The target is the laminin G-like domain of an EGF and laminin G domain-containing protein from Acropora millepora: PFTFSSDDSSFVCSVGGLSSANSLSGSFVFRTYKPSGVLLKQVDGGNGFELSYMEMDVQLKVIIRNSETLLNINYQNELTKINKGNWHYVTFNISQTSFELSVGSKRETRTPAVTLPSNFFKDGLTAGGFVGCMNELIINKQKCQPNAGSRIKNVEWSGC

The starting design was a 64-residue minibinder: MSMTHEERLEKMKEELRELEEQLAYYEREIRNEDATKTQLRIYRMNRSENKAAIRAKRREIRAA

A model of the two together, with the target as the first chain:
């Protein structure tokens, strides 16, 4: 597990083969007590994606040539909030045919309006931008962890 | 600035109610026939932590 201690806490992980992939599937668990933050992102030159949360929502933004498609899972009418310290299981998928987001039993799907550009994905992803914990981060069936060359800021491997 | 005893106690009771609502949610989702194996594991983990937090909060309230 990874402990993120400040709003700018993050690490970059490399995922082999992602720069040549035509889709990205991911999953992780997280918990937080803070009202908002960024969970995972990869944005370069007006293309990419960002997973984030706020008190009542988890969002996936997919950005193609500076144009955004948003998937939003809302908890406004639920007994469980996002930032109450419980673990949330998140899955998502970005492909030529669909964008998908799930949190627990809730699910959103969108059909992409335009084709993903060539080389849309890059090998590096940033995990973090929130205060809390993340575990079991898997991207395209690979465990996403910092390595020797990774940029790491205020992240610990202990204590969730 | 400090809270009064009555304010601290009422805050603890509100926190307990929130924990109890969360527990009921997890118990419902564990009985959900459509839950995946991974979803069940996470719900059970949340339930276990939530039950421990409820016991701790009840002890705090009794001791207040």
């Amino acid at each position: 597990p990874f402990t993120f201690s400040s709003d700018d806490s993050s690490f970059v992980c490399s995922v082999g083969g992602l720069s040549s992939a035509n889709s990205l599937s991911g999953s992780f668990v997280f918990r937080t007590y803070k009202p908002s933050g960024v969970l995972l992102k990869q944005v370069d030159g007006g293309n990419g994606f960002e997973l984030s949360y706020m008190e009542m929502d988890v969002q996936l933004k997919v950005i193609i040539r500076n144009s955004e498609t948003l998937l939003n899972i809302n908890y406004q009418n639920e007994l469980t909030k996002i930032n109450k310290g419980n673990w949330h299981y998140v899955t998502f998928n970005i492909s030529q045919t669909s964008f998908e987001l799930s949190v627990g039993s809730k699910r959103e799907t969108r059909t992409p309006a335009v084709t993903l550009p060539s080389n849309f994905f890059k090998d590096g992803l940033t995990a973090g931008g929130f205060v809390g914990c993340m575990n079991e981060l898997i991207i395209n069936k690979q465990k996403c962890q910092p390595n020797a060359g990774s940029r790491i800021k205020n992240v610990e491997w202990s204590g969730c | 600035m400090s809270m009064t005893h009555e304010e601290r106690l009422e805050k603890m009771k509100e926190e307990l109610r929130e924990l109890e609502e969360q527990l009921a949610y997890y118990e419902r989702e564990i009985r959900n026939e459509d839950a995946t194996k991974t979803q069940l594991r996470i719900y059970r983990m949340n339930r276990s932590e939530n039950k421990a937090a409820i016991r701790a909060k009840r002890r705090e309230i009794r001791a207040a």

The site spans target strand residues V29, R31, H88, Y89 and K106 and neighbouring loops. The binder's second helix laid T38, I42, M45 and N46 against the target's V29, W87 and Y89, while its first helix reached target T80 and N86. All structures here were computed, and every verdict on binding came from a prediction rather than a measurement.

## Candidate 1: position 41

Swapping R to Y at position 41 appeared, in the model, to leave the binder far worse at binding. R41, on the second helix, had formed a salt bridge with target E136. Tyrosine cannot supply that positive charge, a plausible cause, although the variant's placement was too uncertain to interpret.

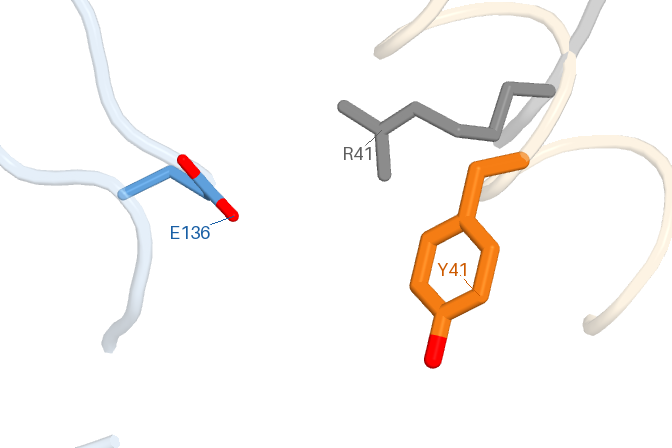
R to Y at position 41 beside target E136, with the old side chain gray, the new one orange and target residues blue. Only one of the repeated predictions is pictured each time, with dashes for its possible hydrogen bonds; some don't hold up in repeat predictions, and the text doesn't count them.

## Candidate 2: positions 39 and 45

With Q to L at position 39 and M to I at position 45, one would expect tighter binding than the incumbent's. On the second helix, Q39 had hydrogen-bonded to the backbone of target G104, whereas leucine rested against G104 and Y89. I45 only grazed target W87, which methionine had lain against. Neither swap could be credited alone, and both were carried forward.

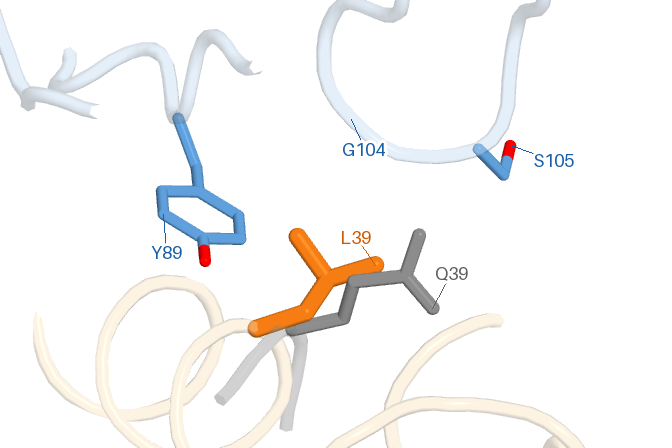
Q to L at position 39, with target Y89, G104 and S105.

## Candidate 3: position 39

Introducing L to S at position 39 left predicted binding about the same. Little serine merely brushed target Y89 and G104, suggesting that leucine's fuller contact was dispensable. The incumbent kept L39.

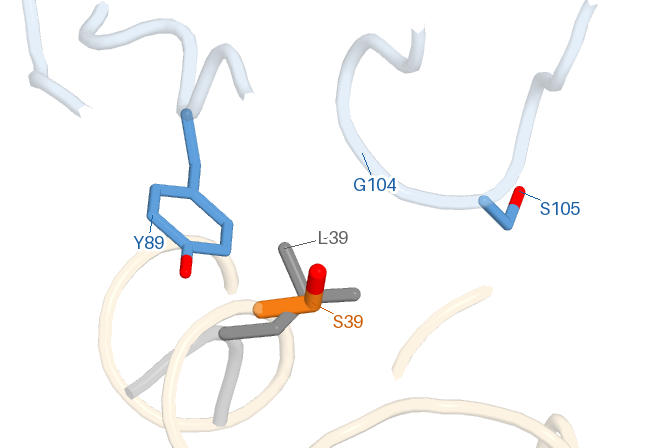
L to S at position 39, with target Y89, G104 and S105.

## Candidate 4: positions 39 and 49

Predicted affinity fell sharply with L to F at position 39 and E to D at position 49. Phenylalanine left target Y89 and lay against G104 and S105. Further along the helix, aspartate, one carbon shorter than glutamate, lost the salt bridge to target R31. Either swap could have been responsible, and both were dropped.

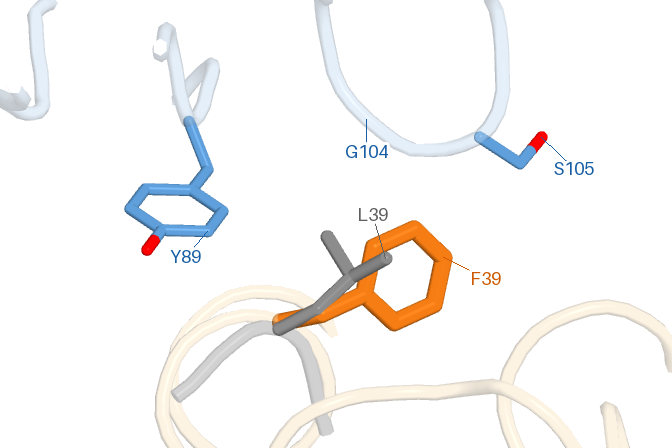
L to F at position 39, with target Y89, G104 and S105.

## Candidate 5: position 45

The variant with I to L at position 45 came out even with the incumbent in predicted affinity. Leucine sat more fully against target W87, and binder E18 gained a salt bridge to target K84, yet neither brought an evident benefit. I45 stayed.

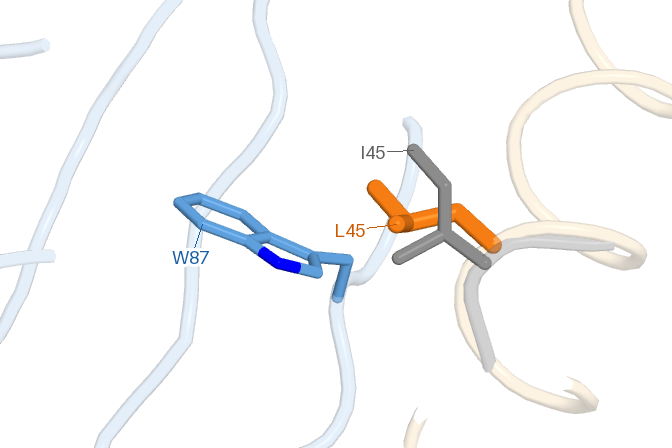
I to L at position 45, with target W87.

## Candidate 6: position 49

The computed effect of E to Y at position 49 was unfavorable. Tyrosine gave up the salt bridge to target R31 and found no lasting partner, although binder N46 gained contact with target N86. Together with the aspartate variant, this suggested that the position needs both negative charge and reach. E49 stayed.

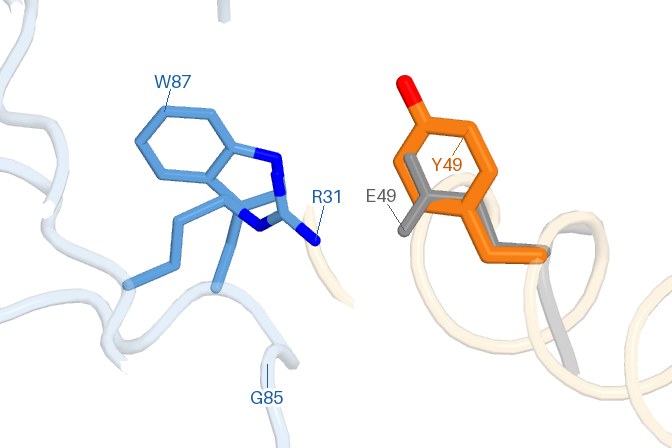
E to Y at position 49, with target R31, G85 and W87.

## Candidate 7: position 46

In the model, N to E at position 46 left the binder worse at binding. Glutamate kept asparagine's contact with target W87 and the hydrogen bond to its backbone, and added contact and a hydrogen bond with target N86. However, the binder sat differently, perhaps to accommodate the longer, charged side chain. The swap was dropped.

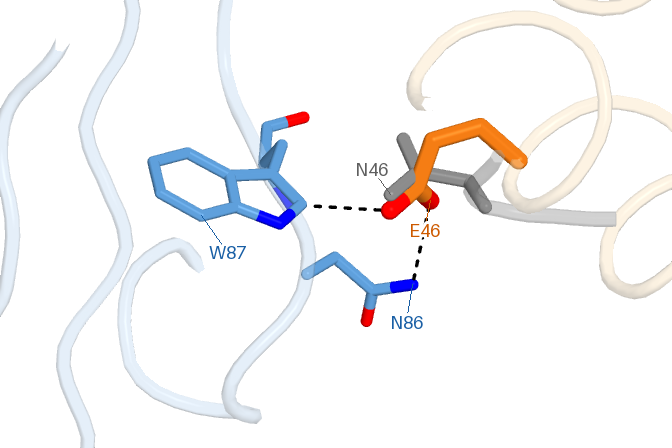
N to E at position 46, with target N86 and W87.

## Candidate 8: position 48

One would expect the variant with S to R at position 48 to bind more tightly than the incumbent. Neither residue at this second-helix position touched the target consistently. Binder N46 gained contact with target N86, but that had also happened in candidate 6, so the contacts did not explain the gain. R48 was carried forward.

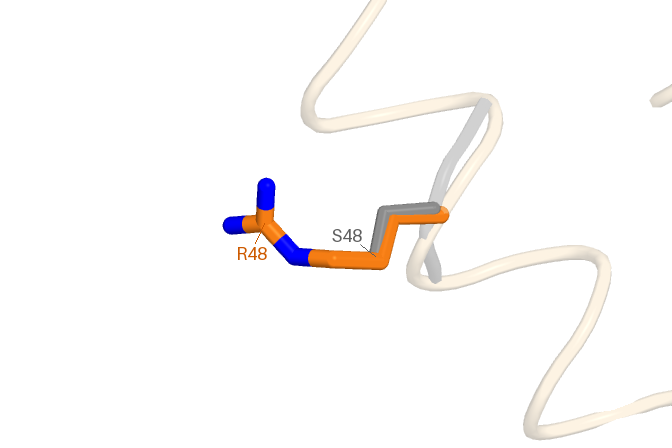
S to R at position 48, with no target residue close enough to draw.

## Candidate 9: position 18

Introducing E to D at position 18 improved predicted binding. In the incumbent, E18 on the first helix formed a salt bridge with target K84. Aspartate preserved it, and binder Q22 now rested against K84 too. The shorter acid may have held the lysine closer to the helix. D18 joined the incumbent.

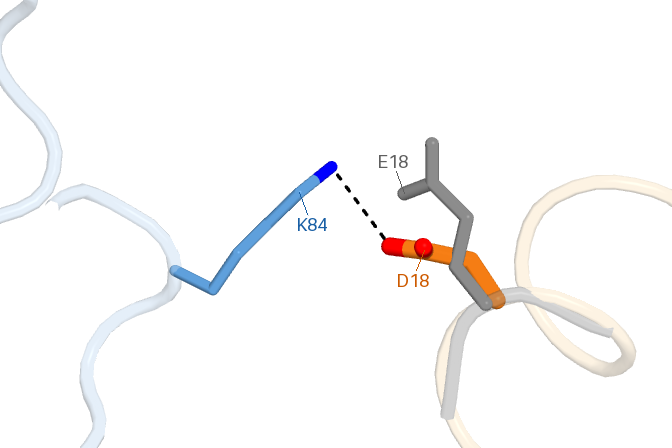
E to D at position 18, with target K84.

## Candidate 10: position 26

Predicted affinity diminished with Y to R at position 26, on the first helix. Arginine still lay against target N86, but binder D18 and Q22 both lost target K84. Q22 also lost its hydrogen bond to N86 and picked up target L79. The aromatic ring may have steadied this network, and Y26 stayed.

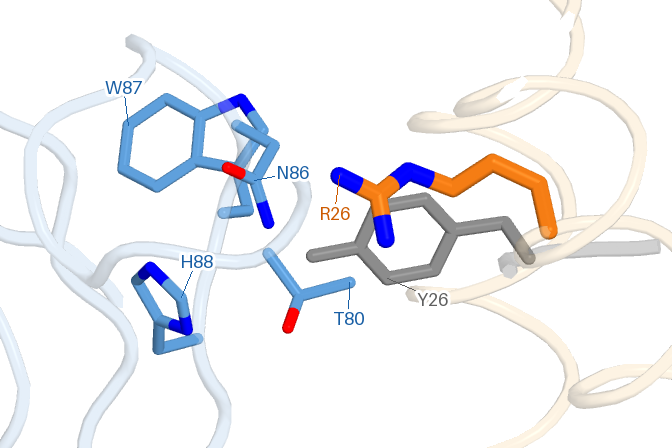
Y to R at position 26, with target T80, N86, W87 and H88.

## Candidate 11: positions 19 and 21

The variant with L to R at position 19 and E to Q at position 21 came out level with the incumbent in predicted affinity. On the first helix, R19 grazed target Y33 and K84, where leucine had made no stable contact, while Q21 touched target L79 more lightly than glutamate had. Neither swap was kept.

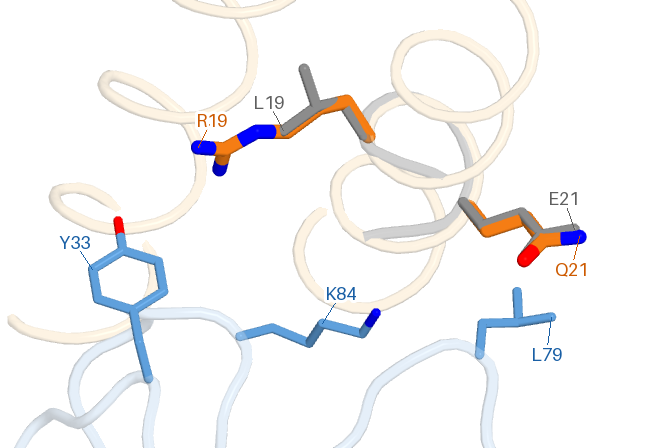
L to R at position 19 and E to Q at position 21, with target Y33, L79 and K84.

## Candidate 12: positions 6 and 53

The computed effect of E to A at position 6 with A to I at position 53 was strongly unfavorable. Neither position, on the first and second helices respectively, held the target before or after. Binder Y25 lost target E78, but that hardly explained so large a drop. Disturbed packing between the helices was one possibility. Both swaps were dropped.

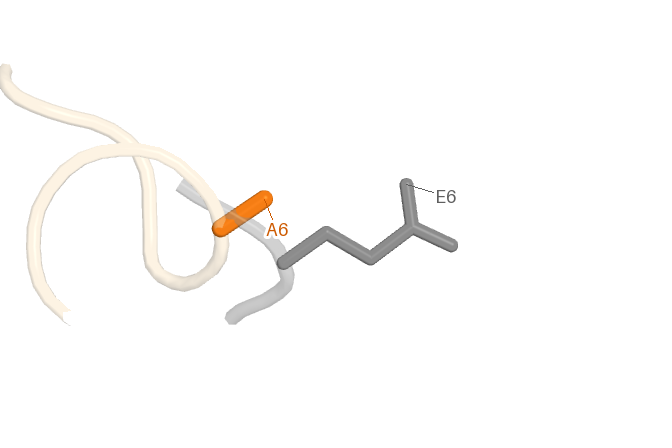
E to A at position 6, with no target residue close enough to draw.

## Candidate 13: positions 25 and 39

In the model, Y to L at position 25 with L to K at position 39 left the binder far worse at binding. Y25 had covered target E78 and T80, whereas the smaller leucine only brushed T80. K39 kept target Y89 but lost G104. Binder D18 and Q22 lost their hold on target K84, and Q22 traded its hydrogen bond to target N86 for one to the L79 backbone. Binder I42 gained target H88 and Y89. The swaps could not be separated, and neither was kept.

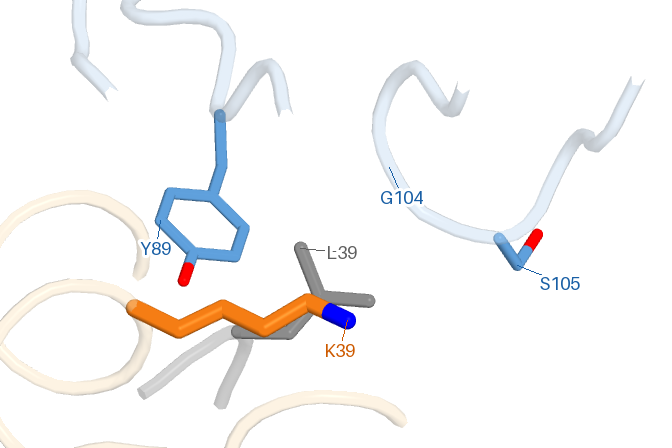
L to K at position 39, with target Y89, G104 and S105.

## Candidate 14: position 29

With E to F at position 29, one would expect much weaker binding than the incumbent's. This first-helix glutamate had hydrogen-bonded to target S105, which phenylalanine could only lean against. Binder Y43 lost its hydrogen bond to the S105 backbone, and binder Q22 and Y25 lost target K84 and E78. A bulky nonpolar ring apparently suited this polar spot poorly, and E29 stayed.

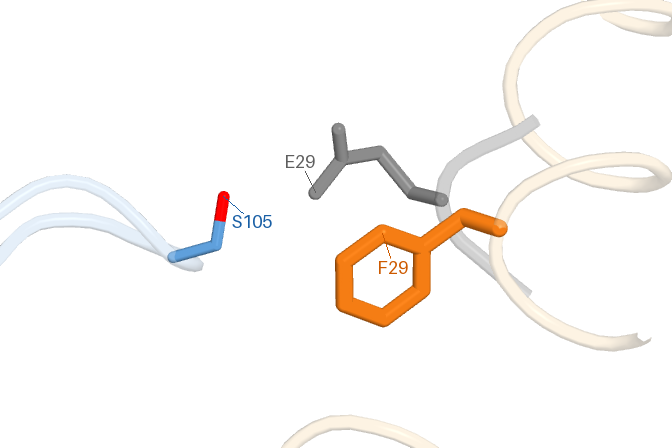
E to F at position 29, with target S105.

## Candidate 15: position 12

Introducing M to L at position 12 left predicted binding essentially unchanged. Both side chains are hydrophobic, and neither reached the target reliably from this part of the first helix. M12 stayed.

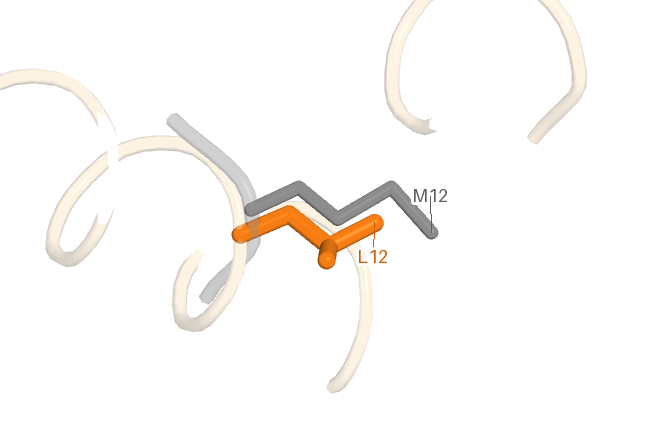
M to L at position 12, with no target residue close enough to draw.

## Candidate 16: position 1

Predicted affinity was retained with M to S at position 1. This terminal loop residue made no lasting target contact in either form, and the incumbent stood.

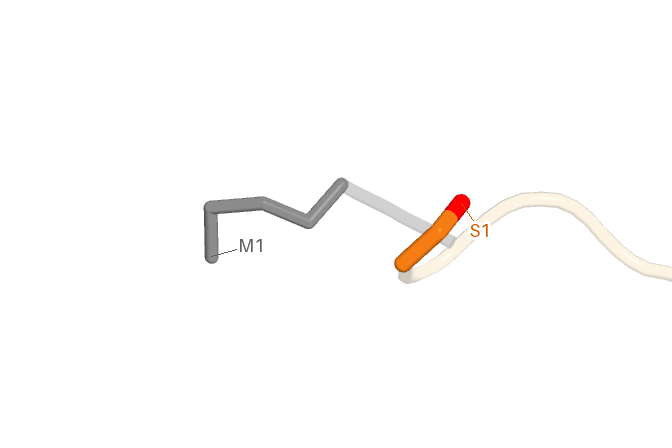
M to S at position 1, with no target residue close enough to draw.

## What the target wants

The best design was candidate 9, carrying D18, L39, I45 and R48: MSMTHEERLEKMKEELRDLEEQLAYYEREIRNEDATKTLLRIYRINRRENKAAIRAKRREIRAA

Its interface was modelled with confidence, and it was predicted to bind far better than the starting design.

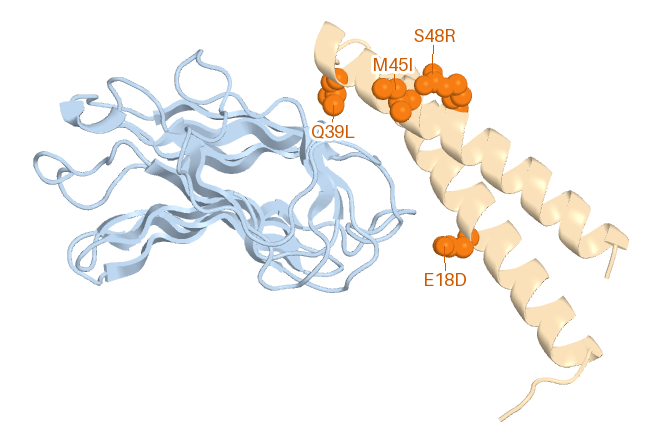
The final complex, with the target pale blue, the binder pale orange and side chains that differ from the start as orange spheres.

The predictions favor a nonpolar centre ringed by matched charges. Binder T38, L39 and I42 covered target V29, W87 and Y89, while N46 bonded to the W87 backbone. Around them, the predictions favor arginine at binder position 41 for target E136, glutamate at 49 for target R31 and aspartate at 18 for target K84. Binder R28 also paired with target E78, though it was never varied.

They further favor tyrosine at binder position 26 against target N86, probably tyrosine at 25, a hydrogen-bonding glutamate at 29 for target S105 and, for unclear reasons, arginine at 48. Binder position 39 accepted leucine or serine, and 45 isoleucine or leucine.

The predictions argue against replacing the charged partners at binder positions 29, 41 and 49 with aromatic rings, or putting glutamate at 46 or arginine at 26. Phenylalanine or lysine at 39, and the swaps at 6 and 53, remain suspect but were tried only in pairs.